Q: A lysine sits on one of the target's strands, near a helix bearing two exposed glutamates. What protein is this, and what is the binder?

A: The target is a pyridine nucleotide-disulphide oxidoreductase dimerisation domain-containing protein from a Deltaproteobacteria bacterium, and the binder is a helical minibinder of 90 residues. Every structure and change in binding here is computed, not measured.

Q: Take these as the sequences.

Target: MDLRVVPRVTFTDPGIASVGLTEAQAGERGVDVAVATLPMTHVPRALAARDTRGLVKLVADAKTNLLVGAHVLAPEAGEMIQAAAMMIRFDLRVDQIAAMLHPYLTNAEALKLACLAFTKDVEKLSCCAA

Starting binder, the first parent sequence: SRREMKRLLREATRLFFRGDPADADRLISLMARLYAILVELAPNDPTYRIAARIAKRLLERIVDEYRRTGVIPVFEAEQFLVLMDIMNVQ

Predicted structure:
Amino acid sequence: MDLRVVPRVTFTDPGIASVGLTEAQAGERGVDVAVATLPMTHVPRALAARDTRGLVKLVADAKTNLLVGAHVLAPEAGEMIQAAAMMIRFDLRVDQIAAMLHPYLTNAEALKLACLAFTKDVEKLSCCAA
Amino acid sequence: SRREMKRLLREATRLFFRGDPADADRLISLMARLYAILVELAPNDPTYRIAARIAKRLLERIVDEYRRTGVIPVFEAEQFLVLMDIMNVQ
Repeated sequence: MDLRVVPRVTFTDPGIASVGLTEAQAGERGVDVAVATLPMTHVPRALAARDTRGLVKLVADAKTNLLVGAHVLAPEAGEMIQAAAMMIRFDLRVDQIAAMLHPYLTNAEALKLACLAFTKDVEKLSCCAA
Repeated sequence: SRREMKRLLREATRLFFRGDPADADRLISLMARLYAILVELAPNDPTYRIAARIAKRLLERIVDEYRRTGVIPVFEAEQFLVLMDIMNVQ
């Protein structure tokens, strides 16, 4: 059993959901930390729902490009965090996640967009999300 | 400042996971300082205002429970620190 991937959900409005290492936790462990953040204002589903509160923060090991943490303040955060838990459990790299098929209009799409934000300008992502 | 927030957050994270009851007063103090910084970072940003509201409620519950029982509620403290980490973006 891999306890690193136990998701936590707080039912605030908007919700908080978290899995894996925070930036602070990764830093304490000596990980070569890379961080990406994506405001929900850049997420097509959030725009369509007219609810763009929050942001997504991803933590990766810069040496391996493995996703090691995902932390969400957003509507439906608990639904989003399940996908992140699977990505971390099965050792997916940021580049692999970014290359996955585009999901339907869901807040979970934000995870792919946030992976792209490690290497791309967030402003350009809104034009290229399709 | 965001640099100060990052340092305080790493220290608070260390104390939280160590879980030593002797550190409880210090951990509460660090969380209060983190909240104060969050409030000042981006007062006109709607997401920061929402995060500050949520953080305040979490901190009030943590302090109330600690005052009543002498024990920091683990779940609420963890979620407070996660929220601080989320909002400490570069």

Would you expect the binder swaps E78D/L83Y to destabilise the complex?

A: Yes, it is likely destabilised. Asp78 keeps the salt bridge to target Arg8, and Tyr83 still meets target Ile16 while adding a hydrogen bond to Thr10. But binder Ile86 loses target Val72, perhaps because the bulkier ring nudges the helix. The parent sequence stays.

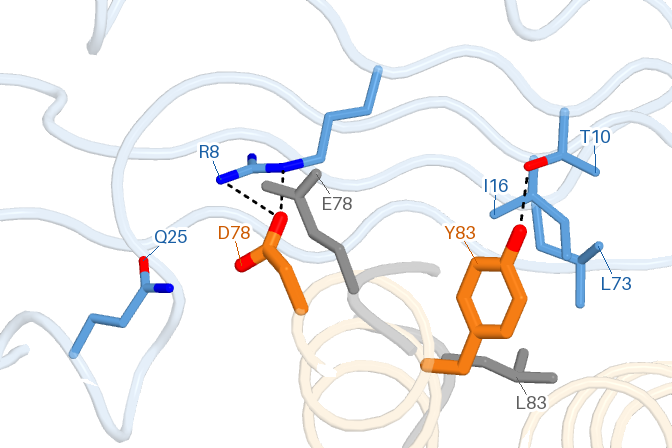
L83Y/E78D near target Arg8, Thr10 and Ile16, with old side chains gray, new ones orange and target residues blue. Throughout, dashed lines are the polar contacts of just the one model drawn; the text follows the consensus of the predictions, so the two can differ.

Q: Does T47S/I54K/E78Y/L83I favour binding or disfavour it?

A: The prediction strongly disfavours it. Tyr78 touches target Arg8 but cannot form a salt bridge, and Ser47 loses its packing against target Gly54. Lys54 brings a charge against the target's nonpolar Ile16, which Ile83 still touches. Any of these may contribute.

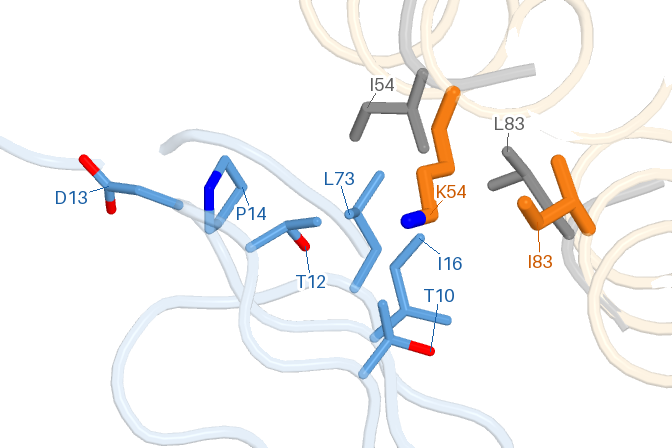
I54K/L83I near target Thr12, Pro14 and Ile16.

Q: Does R10L/Q79H/I86H/N88D improve affinity?

A: No, predicted affinity drops sharply, and the binder finds no reliable placement. Arg10 had paired with target Glu28, Gln79 had hydrogen-bonded to target Thr10, and Asn88 to target Lys57. Ile86 had nestled against target Leu55, His71 and Val72, where a polar histidine plausibly fits poorly.

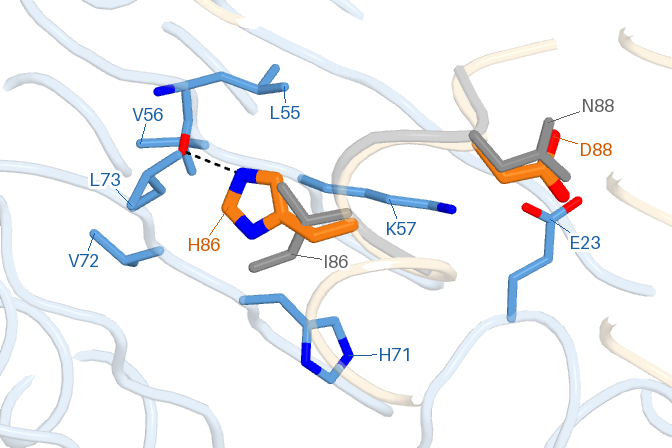
I86H/N88D near target Leu55, Lys57, His71 and Val72.

Q: What happens to affinity with T47S/L83Y/M87D/N88K?

A: It is expected to fall steeply, with no dependable model of the complex. Asp87 replaces a methionine that lay against target Leu55, and Lys88 puts a positive charge near target Lys57. Both seem unfavourable, though the four swaps cannot be separated.

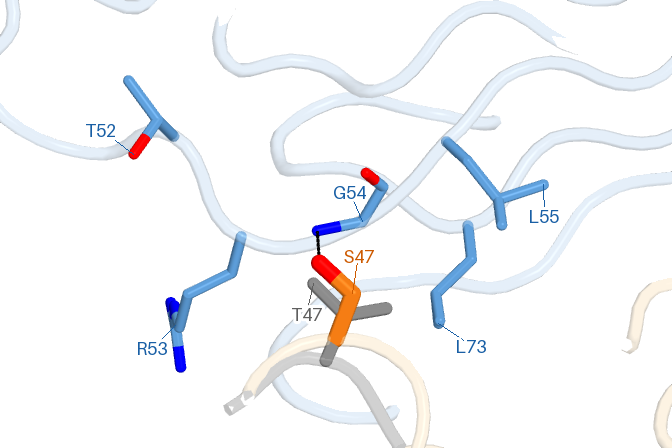
T47S near target Arg53, Gly54 and Leu55.

Q: Does L9M/L83S render the binder less effective?

A: Yes, less effective in the model. Met9 gains closer contact with target Ala24, but Ser83 only grazes target Ile16, which leucine covered, and binder Ile86 slips off target Val72. Lost hydrophobic contact is the likely cost.

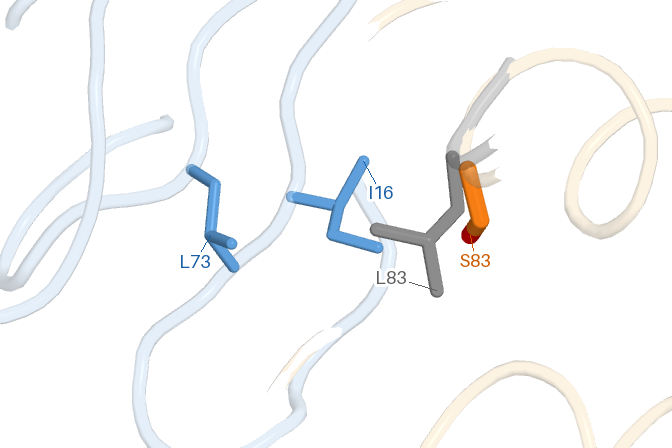
L83S near target Ile16 and Leu73.

Q: True or false: R14M/A51G/I86L/M87W makes a weaker binder.

A: True, it is predicted to be much weaker. Met14 forfeits the salt bridge to target Glu28, and Leu86 trades target Val72 for Leu73. Trp87 also reaches target Leu73, while Gly51 loses a faint contact there and may loosen its own helix.

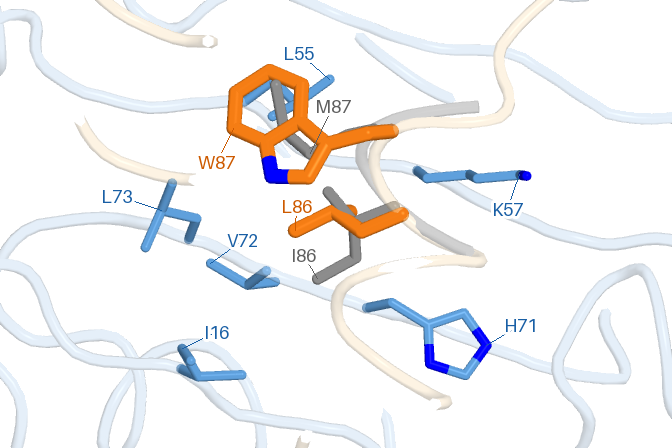
I86L/M87W near target Leu55, Val72 and Leu73.

Q: Would you expect L9S/L83P to destabilise the complex?

A: Yes, probably severely, and no convincing bound arrangement emerges. Binder Leu9 hardly reached the target, but Leu83 rested on target Ile16. Proline lacks a backbone NH and may kink the binder's fourth helix in the middle of its binding face.

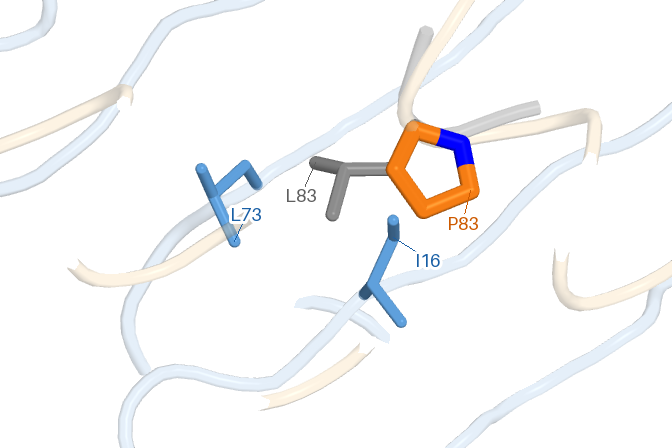
L83P near target Ile16 and Leu73.

Q: Does T47L/I54P/E60D/A77V favour binding or disfavour it?

A: Neither, the prediction suggests. Leu47 exchanges a hydrogen bond to target Gly54's backbone for contact with target Leu55, and Pro54 touches target Thr12 as isoleucine did. Binder positions 60 and 77 make no lasting contact. The parent sequence is still the starting one.

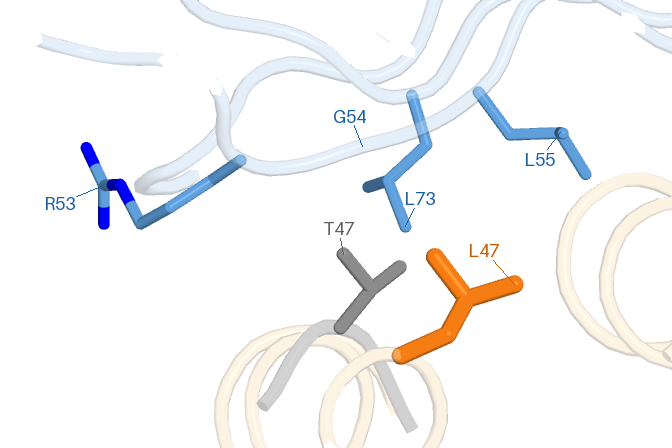
T47L near target Gly54 and Leu55.

Q: Is affinity improved by P46R/Q79M?

A: Yes, predicted affinity improves. Arg46 hydrogen-bonds to target Thr52, where proline made no steady contact. Met79 gives up the hydrogen bond to target Thr10 but lies against Arg8 and Ile16, suggesting that a flexible nonpolar chain suits this sheet. Binder Leu83 and Ile86 also reach target Leu73. This variant becomes the parent sequence.

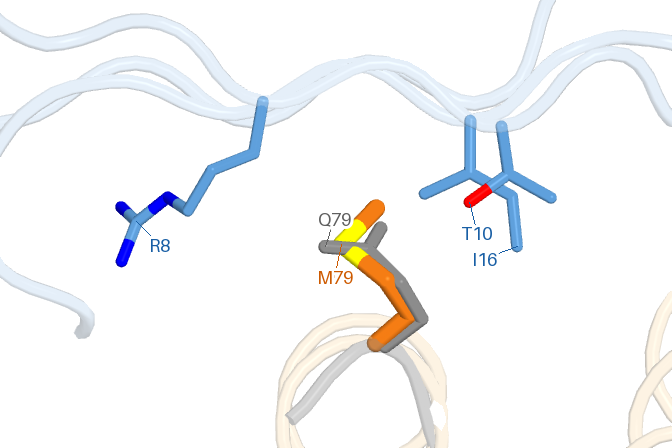
Q79M near target Arg8, Thr10 and Ile16.

Q: What happens to affinity when R46Q/D85T is introduced?

A: Computed affinity falls a long way. Gln46 touches target Arg53 but loses the bonds to Thr52. Asp85 had hydrogen-bonded to target Thr22 and the backbone of Glu23 and Ala24, and formed a salt bridge with Lys57. Thr85 keeps only a touch on Thr22 and a backbone bond to Lys57.

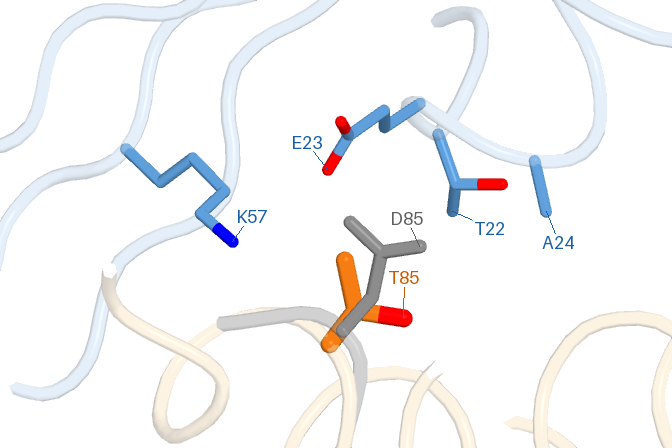
D85T near target Thr22, Glu23, Ala24 and Lys57.

Q: Does A51F/D85S leave the binder less effective?

A: Yes, far less by prediction, with no trustworthy binding geometry. Ser85 lacks aspartate's charge and reach, and Phe51 may crowd the spot where alanine just brushed target Leu73.

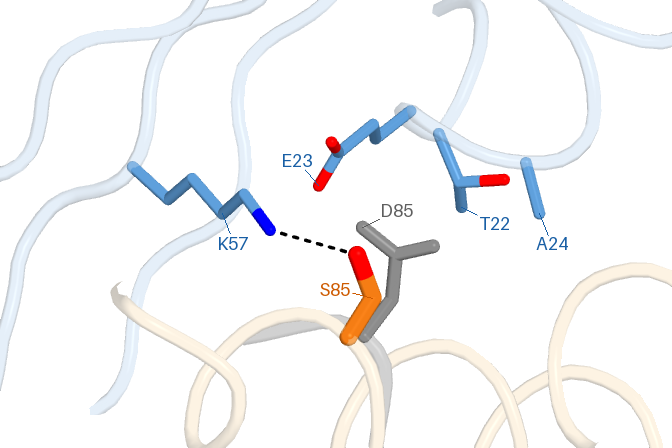
D85S near target Thr22, Glu23, Ala24 and Lys57.

Q: True or false: F17E/R57E weakens binding.

A: False, modelled binding is stronger. Phe17 simply leaned on target Gln25, whereas Glu17 also hydrogen-bonds to it and forms a salt bridge with target Arg29. Binder position 57 has no steady contact either way, so Glu17 is the likelier cause, though it is not isolated. Both swaps join the parent sequence.

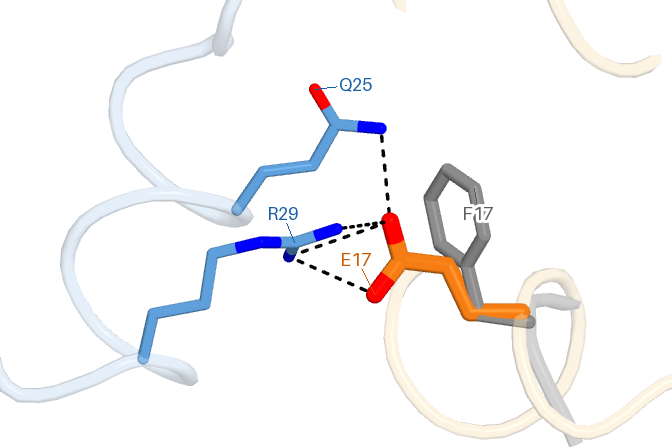
F17E near target Gln25 and Arg29.

Q: Would you expect R53E/M79Q to destabilise the complex?

A: Yes, that is likely. Binder Glu53 ends a like-charge approach to target Arg53, but loses the hydrogen bond to target Asp13's backbone. Gln79 regains its bond to target Thr10 while releasing Arg8 and Ile16, which fits a preference for methionine without proving it.

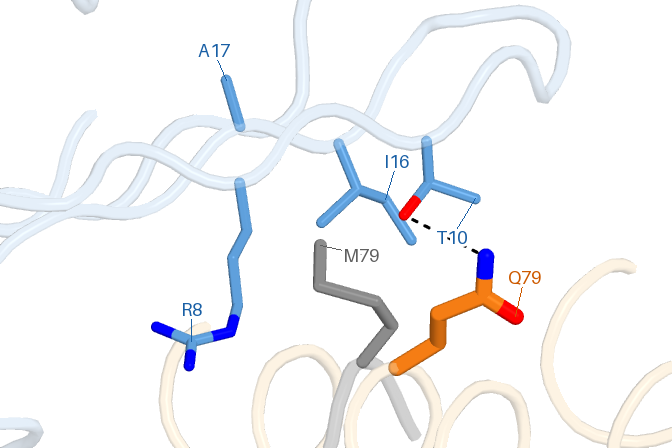
M79Q near target Arg8, Thr10 and Ile16.

Q: Is binding favoured or disfavoured by T13N/I50Y/L58V/I86L?

A: Heavily disfavoured, in the prediction. Asn13 draws back from target Ala24 and Gln25, and binder Glu17 loses Gln25 too. Tyr50 loses target Pro14, and Val58 no longer skims target Ile16. Leu86 keeps isoleucine's partners and adds target Lys57, so the trouble may lie elsewhere.

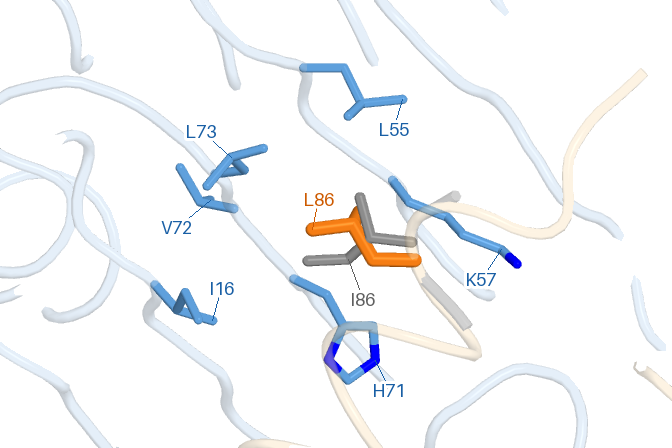
I86L near target Leu55, Lys57, His71 and Val72.

Q: Does I54P/E78D/N88S/V89S improve affinity?

A: Yes, it is expected to. Ser88 gives up a backbone bond to target Lys57, but Ser89 hydrogen-bonds to that lysine, where valine had touched target Thr37. Binder Gln90 now rests on target Leu55. Asp78 retains target Arg8, and Pro54 keeps target Thr12 but loses Pro14. The rearranged tail may explain the gain, though no swap is isolated. All four enter the parent sequence.

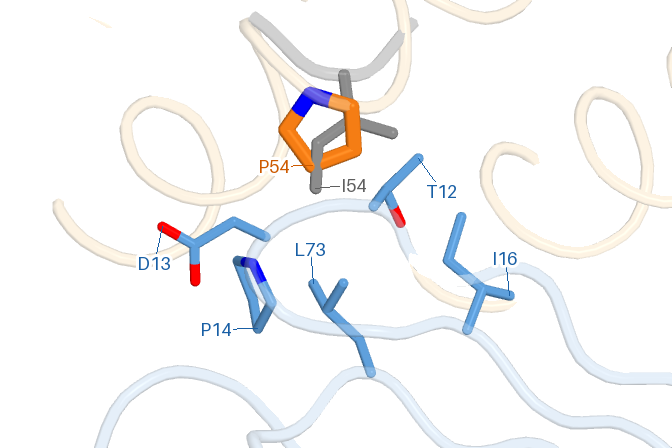
I54P near target Thr12, Asp13 and Pro14.

Q: What does V74A/S88T do to affinity?

A: Predicted affinity holds steady. Binder position 74 stays clear of the target, and Thr88, like serine, scarcely reaches target Glu23 and Lys57. The parent sequence is unchanged.

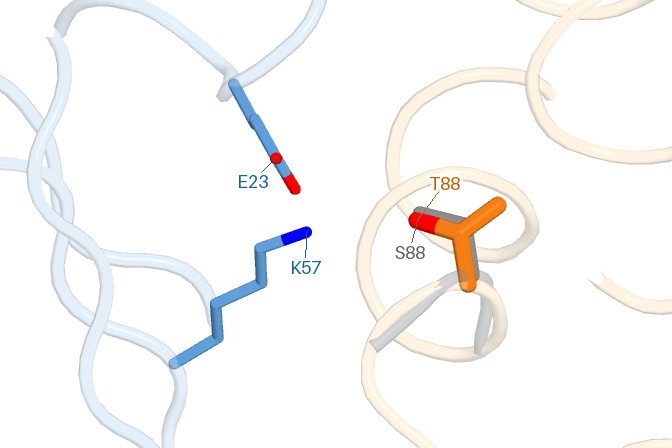
S88T near target Glu23 and Lys57.

Q: Does F75L/D85R render the binder less effective?

A: Yes, the model makes it much less effective. Leu75 loses phenylalanine's contact with target Thr10. Arg85 merely touches target Thr22, with aspartate's hydrogen bonds and salt bridge gone. A positive side chain probably suits neither Lys57 nor the backbone NH groups at the start of the target's helix.

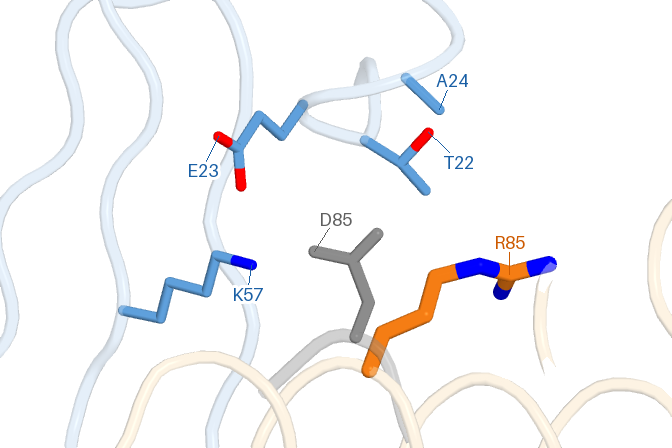
D85R near target Thr22, Glu23, Ala24 and Lys57.

Q: True or false: D85N/S88D makes a weaker binder.

A: True, it is predicted to be weaker. Asn85 keeps backbone bonds with target Glu23 and Lys57, but loses the salt bridge and the bonds to Thr22 and Ala24. Asp88 adds a negative charge close to target Glu23, so repulsion may contribute as well.

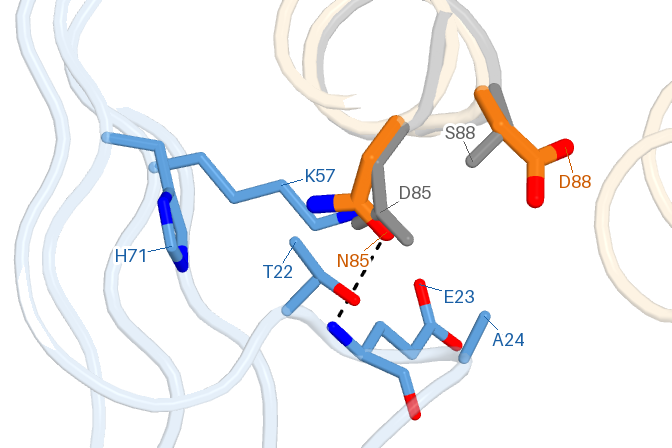
D85N/S88D near target Thr22, Glu23, Ala24 and Lys57.

Q: Which design is best overall?

A: The one carrying F17E/P46R/I54P/R57E/E78D/Q79M/N88S/V89S. Its interface is confidently modelled, and its predicted binding is far better than at the start.

Final binder: SRREMKRLLREATRLFERGDPADADRLISLMARLYAILVELAPNDRTYRIAARPAKELLERIVDEYRRTGVIPVFEADMFLVLMDIMSSQ

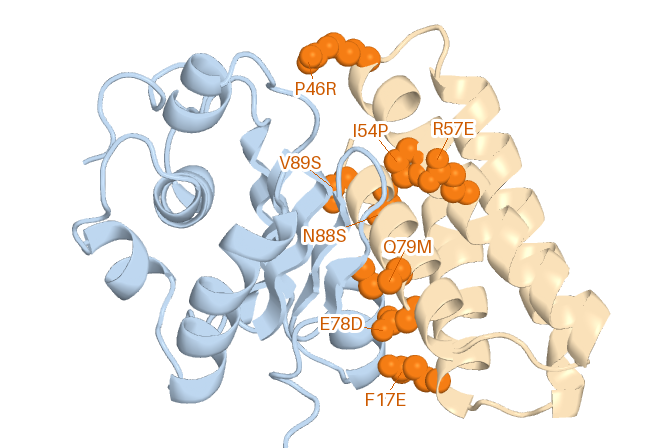
The final complex, with the target pale blue, the binder pale orange and side chains that differ from the start as orange spheres.

Q: What does this target want from a binder?

A: The predictions favour aspartate at binder position 85, bridging target Lys57 and the helix start at Thr22 to Ala24. Every variant replacing it fares worse, though each carries another swap. Alongside it, they favour nonpolar Met79, Leu83 and Ile86 over the target's sheet around Ile16, Leu55, Val72 and Leu73, with Phe75 on target Thr10 and Ile50 on target Pro14.

Around that core, they favour matched polar partners: an acid at binder position 78 for target Arg8, Glu17 for target Gln25 and Arg29, Arg14 for target Glu28, Arg46 for target Thr52, and Ser89 for target Lys57. Binder positions 60, 74 and 77 appear tolerant. The changes to avoid, judging from combined swaps, are proline, serine or tyrosine at 83, polar or charged side chains at 86 and 87, and a charge at 88.